A binder to this largely helical site on the Treponema ribonuclease VapC has to cover nonpolar side chains that lie among arginines, lysines and other polar residues. Those polar groups are costly to take out of water unless they find new partners.

The target sequence: MGTFLMLYLCDTCILIDYLRGKLEAQQKLQQDREQGLGMSSVTYMELMVGALNKREAGIIKKAFSDFEIVEISETISIKAKHLIEKYTKSHGLLIPDALIASTALELGLPLYTTNIKDFRFITDLILA

The starting binder, a 112-residue nanobody: EVQLVESGGGLVQAGGSLRLSCVASGIDFEDTILAWYRQPPGNERDWVATIIAERTTYADSVKGRFTVSRDNAKNTLYLQMNSLEPEDTATYYCWDQINQIWGQGTLVTVSS

The two are predicted to dock like this:
């Protein structure tokens, strides 16, 4: 229901840049977040794993509390398997990226990332 | 009311030091993301440093010369600026990233 209000899905690298205060990420997310932004649960988990401790993790969770966190559904999992079969040997597609891309594809949303080369070969995926 | 107030700016000779302060009110000071930015005259605002809990990060241009710290009892964020260069001349801003609040800025002028 609420997932159809999202403007685009954010990849992990973008959210890390935002947390570090990188001006480009700051400006773009600040400009766009009122229209609804999201992340895959994979990205959420990567942010939690990358936090130094529970205190930092709590602050990060608070920083993105207005973001929709999209769970890995059965259909997303099936899409990710297909992407891996298709692209892992030809382009080195990795499991986290396959799940993130599949989330964007399932929802029909653009994916915002600085790692363009890791995603641009995926057919039908729109990069923000 | 959420408010950030910077102070400590002024005129300093190249090679000198200044410490800037940013006093916060109306926020959960320990549970936010705080940063310093600067805007050189006639130029765009640039990121300087960020602090999340105990983790600090710095722009390459200031690494090793500037240090961010905070005093949670005083709700105050600091920027210690050493080995100042004329290129460091700017208005310095405190930023609360979670509450999306800017301070009014404090001017630092570094003379050659």
């Amino acid at each position: 229901m609420g997932t159809f209000l999202m403007l685009y899905l954010c990849d992990t690298c973008i959210l890390i840049d935002y947390l570090r205060g990188k001006l480009e990420a700051q400006q773009k997310l600040q400009q766009d977040r009122e229209q609804g932004l999201g992340m895959s649960s994979v990205t959420y988990m990567e942010l939690m794993v990358g936090a130094l401790n529970k205190r930092e993790a709590g602050i990060i969770k608070k920083a993105f509390s207005d973001f929709e966190i999209v769970e890995i559904s059965e259909t997303i999992s099936i899409k990710a398997k297909h992407l891996i079969e298709k692209y892992t040997k030809s382009h080195g597609l990795l499991i986290p990226d396959a799940l993130i891309a599949s989330t964007a594809l399932e929802l029909g949303l653009p994916l915002y990332t600085t790692n363009i080369k890791d995603f641009r070969f995926i057919t039908d995926l729109i990069l923000a | 009311e959420v408010q950030l107030v910077e102070s400590g700016g002024g005129l300093v000779q190249a090679g000198g030091s200044l410490r800037l302060s940013c006093v916060a009110s109306g926020i959960d000071f320990e549970d936010t993301i705080l940063a310093w930015y600067r805007q050189p005259p006639g130029n765009e605002r640039d990121w300087v440093a960020t602090i999340i809990a105990e983790r600090t990060t710095y722009a390459d241009s200031v690494k090793g010369r500037f240090t961010v710290s905070r005093d949670n009892a005083k709700n105050t964020l600091y920027l210690q600026m050493n080995s100042l260069e004329p290129e460091d001349t700017a208005t310095y801003y405190c930023w609360d990233q979670i509450n999306q609040i800017w301070g009014q800025g404090t001017l630092v002028t570094v003379s050659s």

All structures and effects on binding described here were computed, not measured. Numbering runs sequentially along each chain and follows no antibody scheme. Target residues are labelled as such, and all others belong to the binder. Each step was made on, and compared with, the current lead, meaning the best design up to that point.

Step 1 made Glu54Asp + Thr57Phe in CDR2. Glu54 had no steady partner, and Thr57 only grazed target Arg20. Predicted affinity increased, and both mutations were kept. Asp54 formed a salt bridge with target Arg55, while Phe57 and Thr50 packed against target Arg20. An aromatic ring offers arginine a broad surface, so either the ring or the new charge pair could have helped.

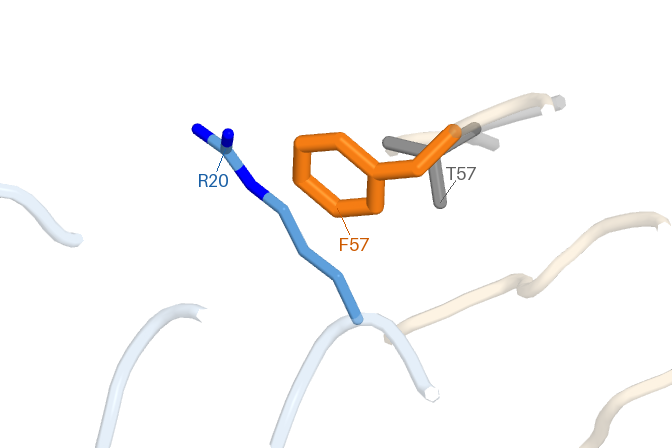
Thr57Phe beside target Arg20, with the old side chain gray, the new one orange and the target blue. These views use one predicted model apiece and draw its polar contacts as dashes; a bond that most other predictions lack is treated as absent in the text.

Step 2 tried Ala53Leu + Phe57Asn in the same loop, where Ala53 lay against target Arg55 and Glu56, and Phe57 against target Arg20. The pair decreased predicted affinity. Leu53 additionally reached target Ile59, and Asn57 still touched target Arg20, but a small amide was probably a poor substitute for the ring.

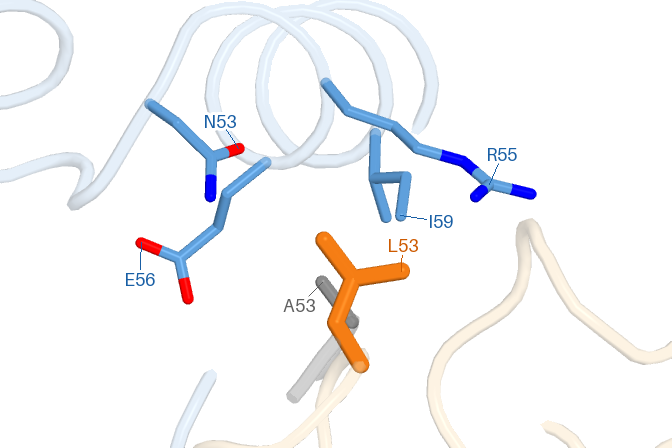
Ala53Leu with target Arg55, Glu56 and Ile59.

In step 3, Asp31Ser + Gln97Ala altered a CDR1 residue with a backbone hydrogen bond to target Lys62, and a CDR3 residue that touched target Tyr18 and hydrogen-bonded to target Gln26. A decrease in predicted affinity followed. Ser31 hardly reached the target, and Ala97 made a backbone hydrogen bond to target Tyr18 but none to target Gln26. The lost bonds may have outweighed the gains.

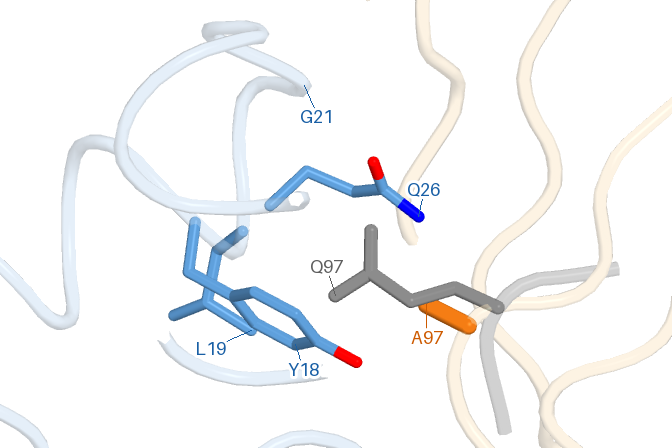
Gln97Ala near target Tyr18 and Gln26.

Step 4, Glu30Lys + Asp31Lys, reversed the charges of CDR1 residues whose backbones hydrogen-bonded to target Arg55 and Lys62, respectively. Predicted affinity decreased sharply. Lys30 kept its backbone bond and Lys31 did not. Placing positive charges beside these basic target residues was a likely cause.

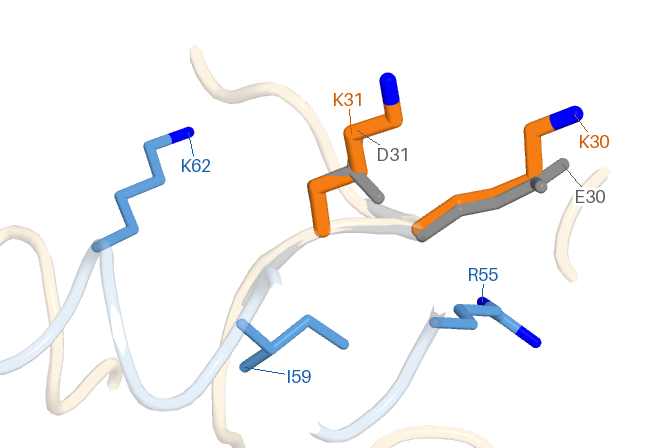
Glu30Lys + Asp31Lys with target Arg55, Ile59 and Lys62.

Step 5 combined Ile52Leu + Asn99Ser. Ile52 in CDR2 rested on target Leu19, while Asn99 in CDR3 had no lasting contact. Predicted affinity increased, making this the current lead. Leu52 lay against target Glu56 and Ile59, and elsewhere Asp28 gained a salt bridge to target Lys62. Since Ser99 also lacked a partner, a better fit of leucine's shape is the simpler explanation, though it was not tested alone.

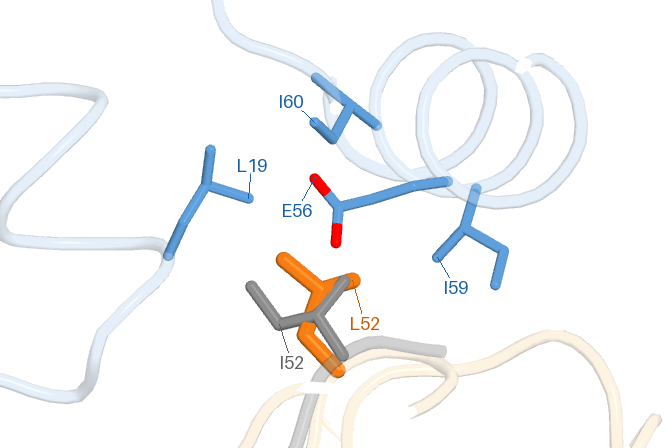
Ile52Leu among target Leu19, Glu56, Ile59 and Ile60.

Step 6 introduced Phe57Leu + Ile98Val. Phe57 covered target Arg20, and Ile98 in CDR3 touched target Lys62 and Ala63. The result was a large decrease in predicted affinity. Both smaller residues kept their partners, but Thr50 no longer packed against target Arg20 and Asp31 lost its bond to target Lys62, suggesting a looser fit around both positions.

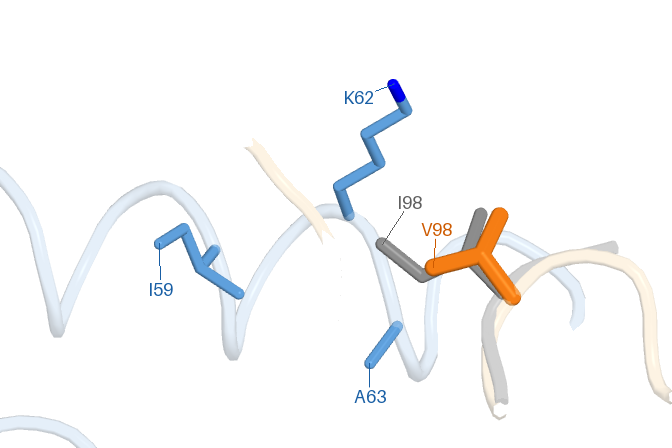
Ile98Val beside target Lys62 and Ala63.

Step 7 was Ile33Val + Gln97Leu + Ile98Pro. Ile33 in CDR1 sat on target Ile59, Gln97 hydrogen-bonded to the backbone of target Tyr18, and Ile98 met target Lys62 and Ala63. Predicted affinity decreased greatly. Leu97 packed against target Tyr18 and Leu19, but Val33 made only glancing contact and Pro98 nothing steady. Losing nonpolar contact in both loops could account for this.

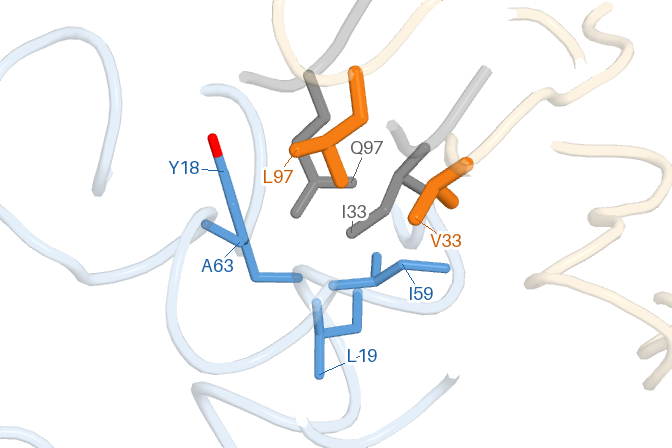
Ile33Val + Gln97Leu with target Tyr18, Leu19 and Ile59.

Step 8 introduced acids with Thr50Glu + Ile98Asp. Thr50 in CDR2 hydrogen-bonded to the backbone of target Arg20, and Ile98 lay on target Lys62 and Ala63. This brought a steep decrease in predicted affinity. Glu50 and Asp98 formed salt bridges with target Arg20 and Lys62, respectively, but these apparently could not repay the lost backbone bond and nonpolar packing.

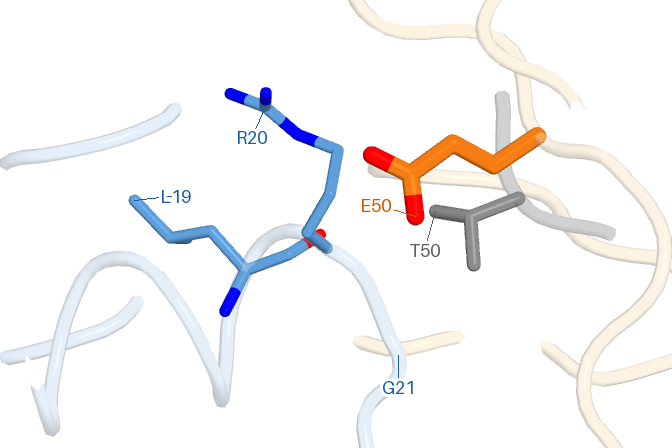
Thr50Glu near target Leu19, Arg20 and Gly21.

In step 9, Thr50Trp + Trp95Gln replaced the same threonine at target Arg20 and a CDR3 tryptophan lying against target Tyr18 and Gln26. Predicted affinity decreased markedly. Trp50 touched target Arg20 without the backbone bond, and framework Trp47 lost its packing there, perhaps through crowding. Gln95 hydrogen-bonded to target Gln26 but no longer covered target Tyr18.

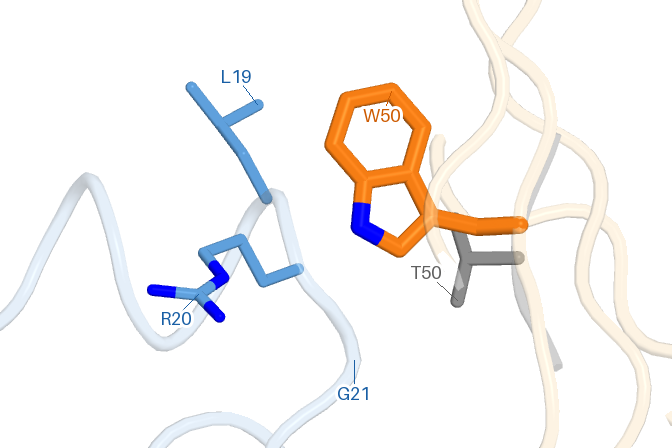
Thr50Trp beside target Arg20 and Gly21.

Step 10 paired Thr32Lys + Ile98Pro. Thr32 in CDR1 only brushed target Ile59, whereas Ile98 packed against target Lys62 and Ala63. There was a large decrease in predicted affinity. Lys32 sat near target Lys62 and Pro98 had no stable contact, so both repulsion and lost packing were plausible causes.

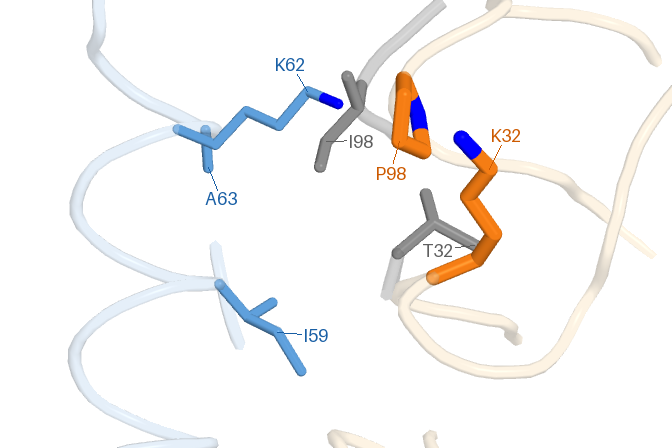
Thr32Lys + Ile98Pro with target Ile59, Lys62 and Ala63.

Step 11, Phe57Gln + Gln97Val, changed the ring on target Arg20 and the amide bonded to the backbone of target Tyr18. Predicted affinity decreased steeply. Gln57 hydrogen-bonded to target Arg20, while Val97 kept only the packing against target Tyr18. The new bond seemed insufficient to replace the ring and the old bond together.

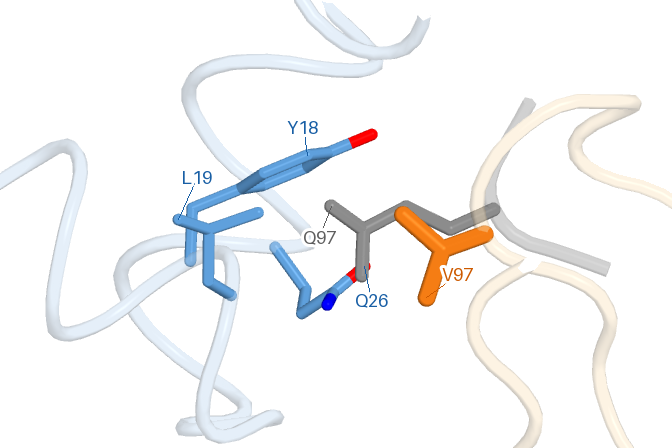
Gln97Val near target Tyr18, Leu19 and Gln26.

Step 12 made Glu30Ser + Thr50Ala + Gln97Glu, at residues hydrogen-bonded to target Arg55, Arg20 and Tyr18, respectively. Together they greatly decreased predicted affinity. Ser30 kept its backbone bond, and Glu97 gained a salt bridge with target Arg33. Ala50 had no hydroxyl for the backbone of target Arg20, one possible source of the loss.

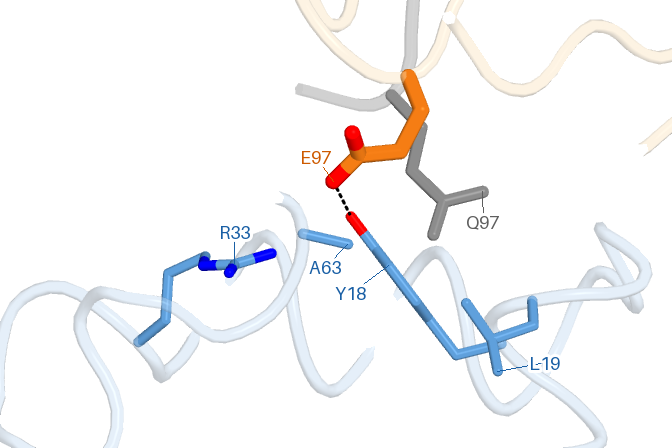
Gln97Glu with target Tyr18, Arg33 and Ala63.

In step 13, Asp28Ser + Asp31His + Asp54Gly replaced acids that formed salt bridges, Asp28 with target Lys62 and the others with target Arg55. Predicted affinity decreased sharply. His31 merely skimmed the target, and Ser28 and Gly54 had no steady partners, consistent with this basic patch preferring some negative charge opposite it.

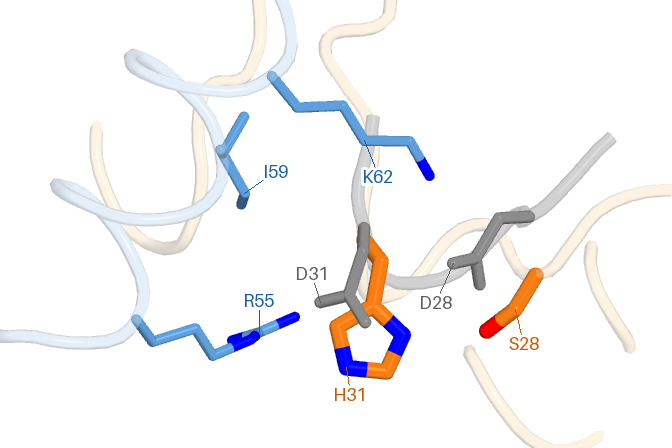
Asp28Ser + Asp31His near target Arg55, Ile59 and Lys62.

Step 14 tried Ile33Val + Phe57Thr, shrinking the side chains on target Ile59 and Arg20. The decrease in predicted affinity was large. Each replacement was left with only marginal contact, probably because it was too short to fill the space.

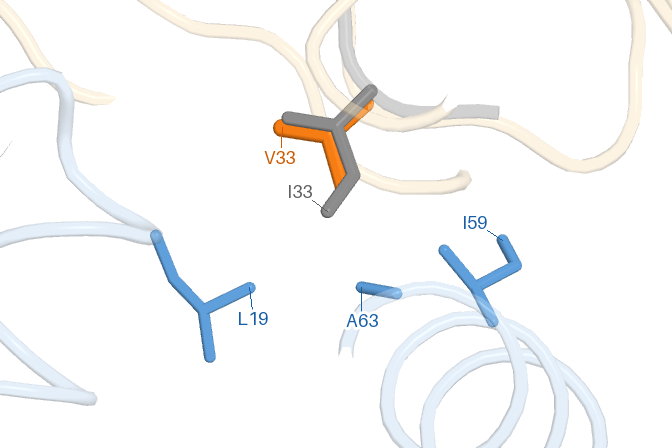
Ile33Val with target Leu19, Ile59 and Ala63.

Step 15 was Thr32Ser + Leu52Ile + Phe57Asn. Thr32 grazed target Ile59, Leu52 met target Glu56 and Ile59, and Phe57 covered target Arg20. Predicted affinity decreased greatly. Ser32 and Ile52 retained their predecessors' contacts, whereas Asn57 held none, making the missing ring the likeliest cause.

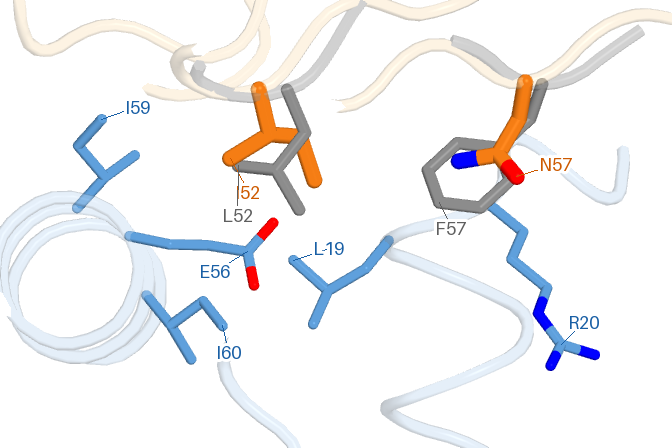
Leu52Ile + Phe57Asn with target Arg20, Glu56 and Ile59.

Step 16 combined Ala53His + Phe57Gln + Trp95Asn. Ala53 lightly touched target Arg55 and Ile59, Phe57 lay on target Arg20, and Trp95 on target Tyr18 and Gln26. A sharp decrease in predicted affinity resulted. The binder could not be placed reliably, so no contacts explain the result, although removing both rings may have contributed.

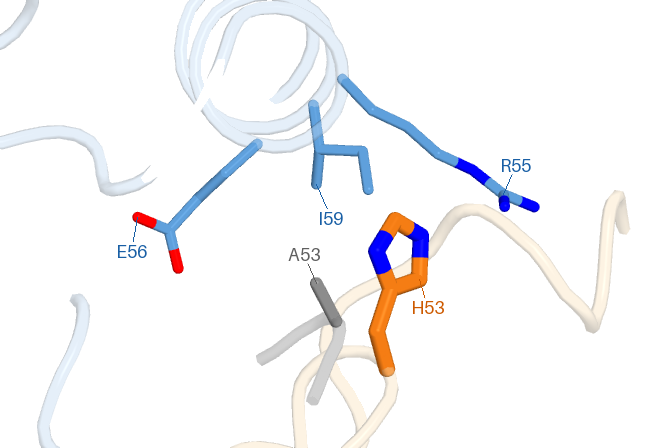
Ala53His with target Arg55, Glu56 and Ile59.

Step 17, Leu52Ile + Phe57Tyr, altered the leucine on target Glu56 and Ile59 and the ring on target Arg20. Predicted affinity decreased. Both new residues kept the same partners, so the contacts gave no clear reason. The shifted branch or the added hydroxyl may have fitted less well.

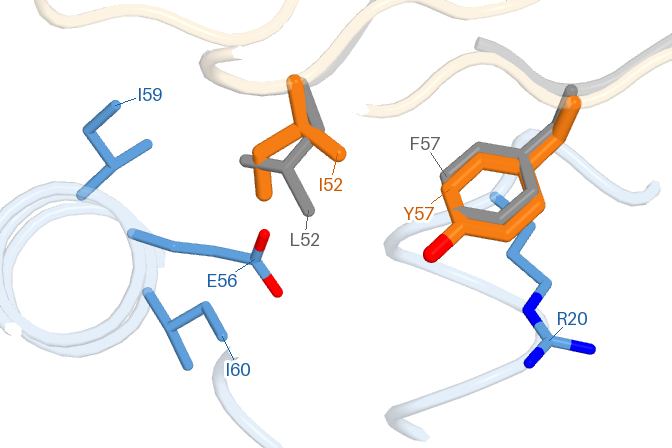
Leu52Ile + Phe57Tyr near target Arg20, Glu56 and Ile59.

Step 18 made Phe29Val + Gln97Leu + Ile98Pro. Phe29 in CDR1 had no steady contact, Gln97 bonded to the backbone of target Tyr18, and Ile98 touched target Lys62 and Ala63. Predicted affinity increased, and all three mutations entered the current lead. Leu97 packed against target Tyr18 and Leu19 and made a backbone hydrogen bond to target Arg33. Pro98 rested on target Ala63 and Leu52 reached target Ile60, while Asp28 and Asp31 lost their salt bridges. Step 7 had the same CDR3 mutations, so the difference lay in keeping Ile33, adding Val29, or both. Val29 had no steady contact, so any effect it had was presumably indirect.

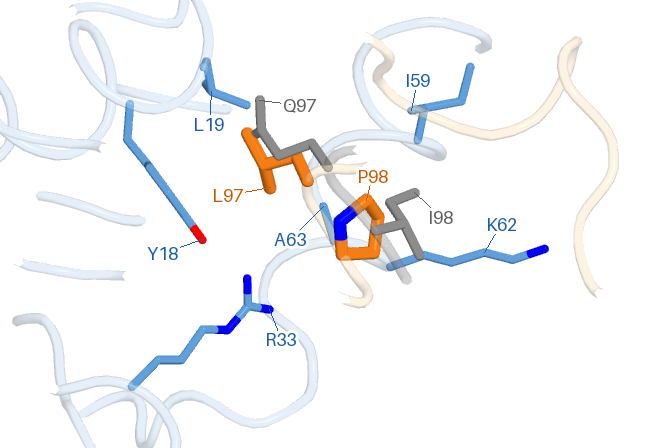
Gln97Leu + Ile98Pro with target Tyr18, Leu19, Arg33 and Ala63.

Step 19 tried Ile33Leu + Thr50Ser, at the residues that packed against target Ile59 and bonded to the backbone of target Arg20. Predicted affinity decreased steeply. No reliable binding geometry emerged, leaving only the inference that at least one of these positions was sensitive to small changes in shape.

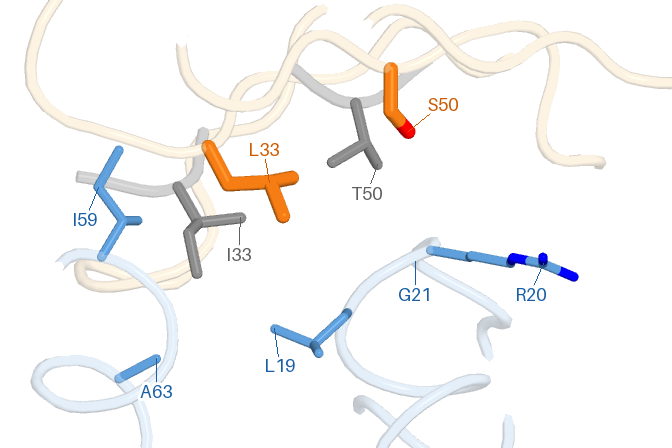
Ile33Leu + Thr50Ser near target Leu19, Arg20 and Ile59.

The best design overall came from step 18 and carried Phe29Val + Ile52Leu + Glu54Asp + Thr57Phe + Gln97Leu + Ile98Pro + Asn99Ser. Its predicted affinity was far above that of the start, and its interface was modelled with confidence.

Its sequence: EVQLVESGGGLVQAGGSLRLSCVASGIDVEDTILAWYRQPPGNERDWVATILADRTFYADSVKGRFTVSRDNAKNTLYLQMNSLEPEDTATYYCWDLPSQIWGQGTLVTVSS

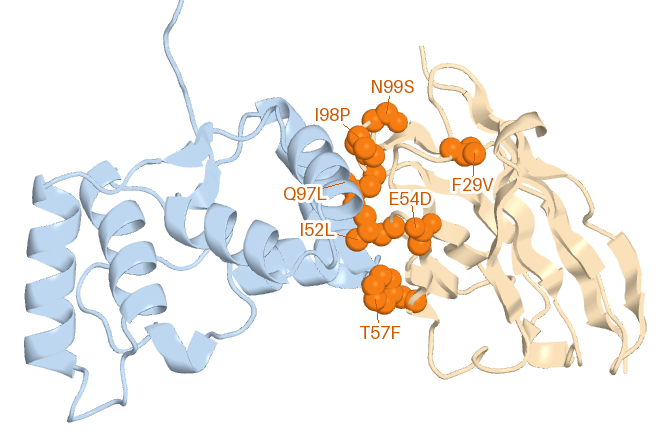
The whole final complex, with the target pale blue, the binder pale orange and side chains that differ from the start as orange spheres.

The predictions favored close packing around target Arg20 and Gly21, with Phe57 against the arginine and Tyr37, Trp47 and Thr50 hydrogen-bonding to the target backbone. Along the helix bearing target Glu56, Ile59 and Ile60, they favored the aliphatic Ile33 and Leu52, with an acid at binder position 54 facing target Arg55. In CDR3, they preferred nonpolar Trp95 and Leu97 over target Tyr18, with polar Gln100 meeting target Gln30. A nonpolar residue at position 98 suited target Ala63, although proline reached it in only one combination.

Because mutations always came in groups, the preferences at single positions remain inferences. On that basis, the predictions argued against adding lysines to CDR1, removing the acids around target Arg55 and Lys62 together, and replacing Ile33, Thr50, Phe57 or Trp95, even where the substitute offered a new hydrogen bond or salt bridge.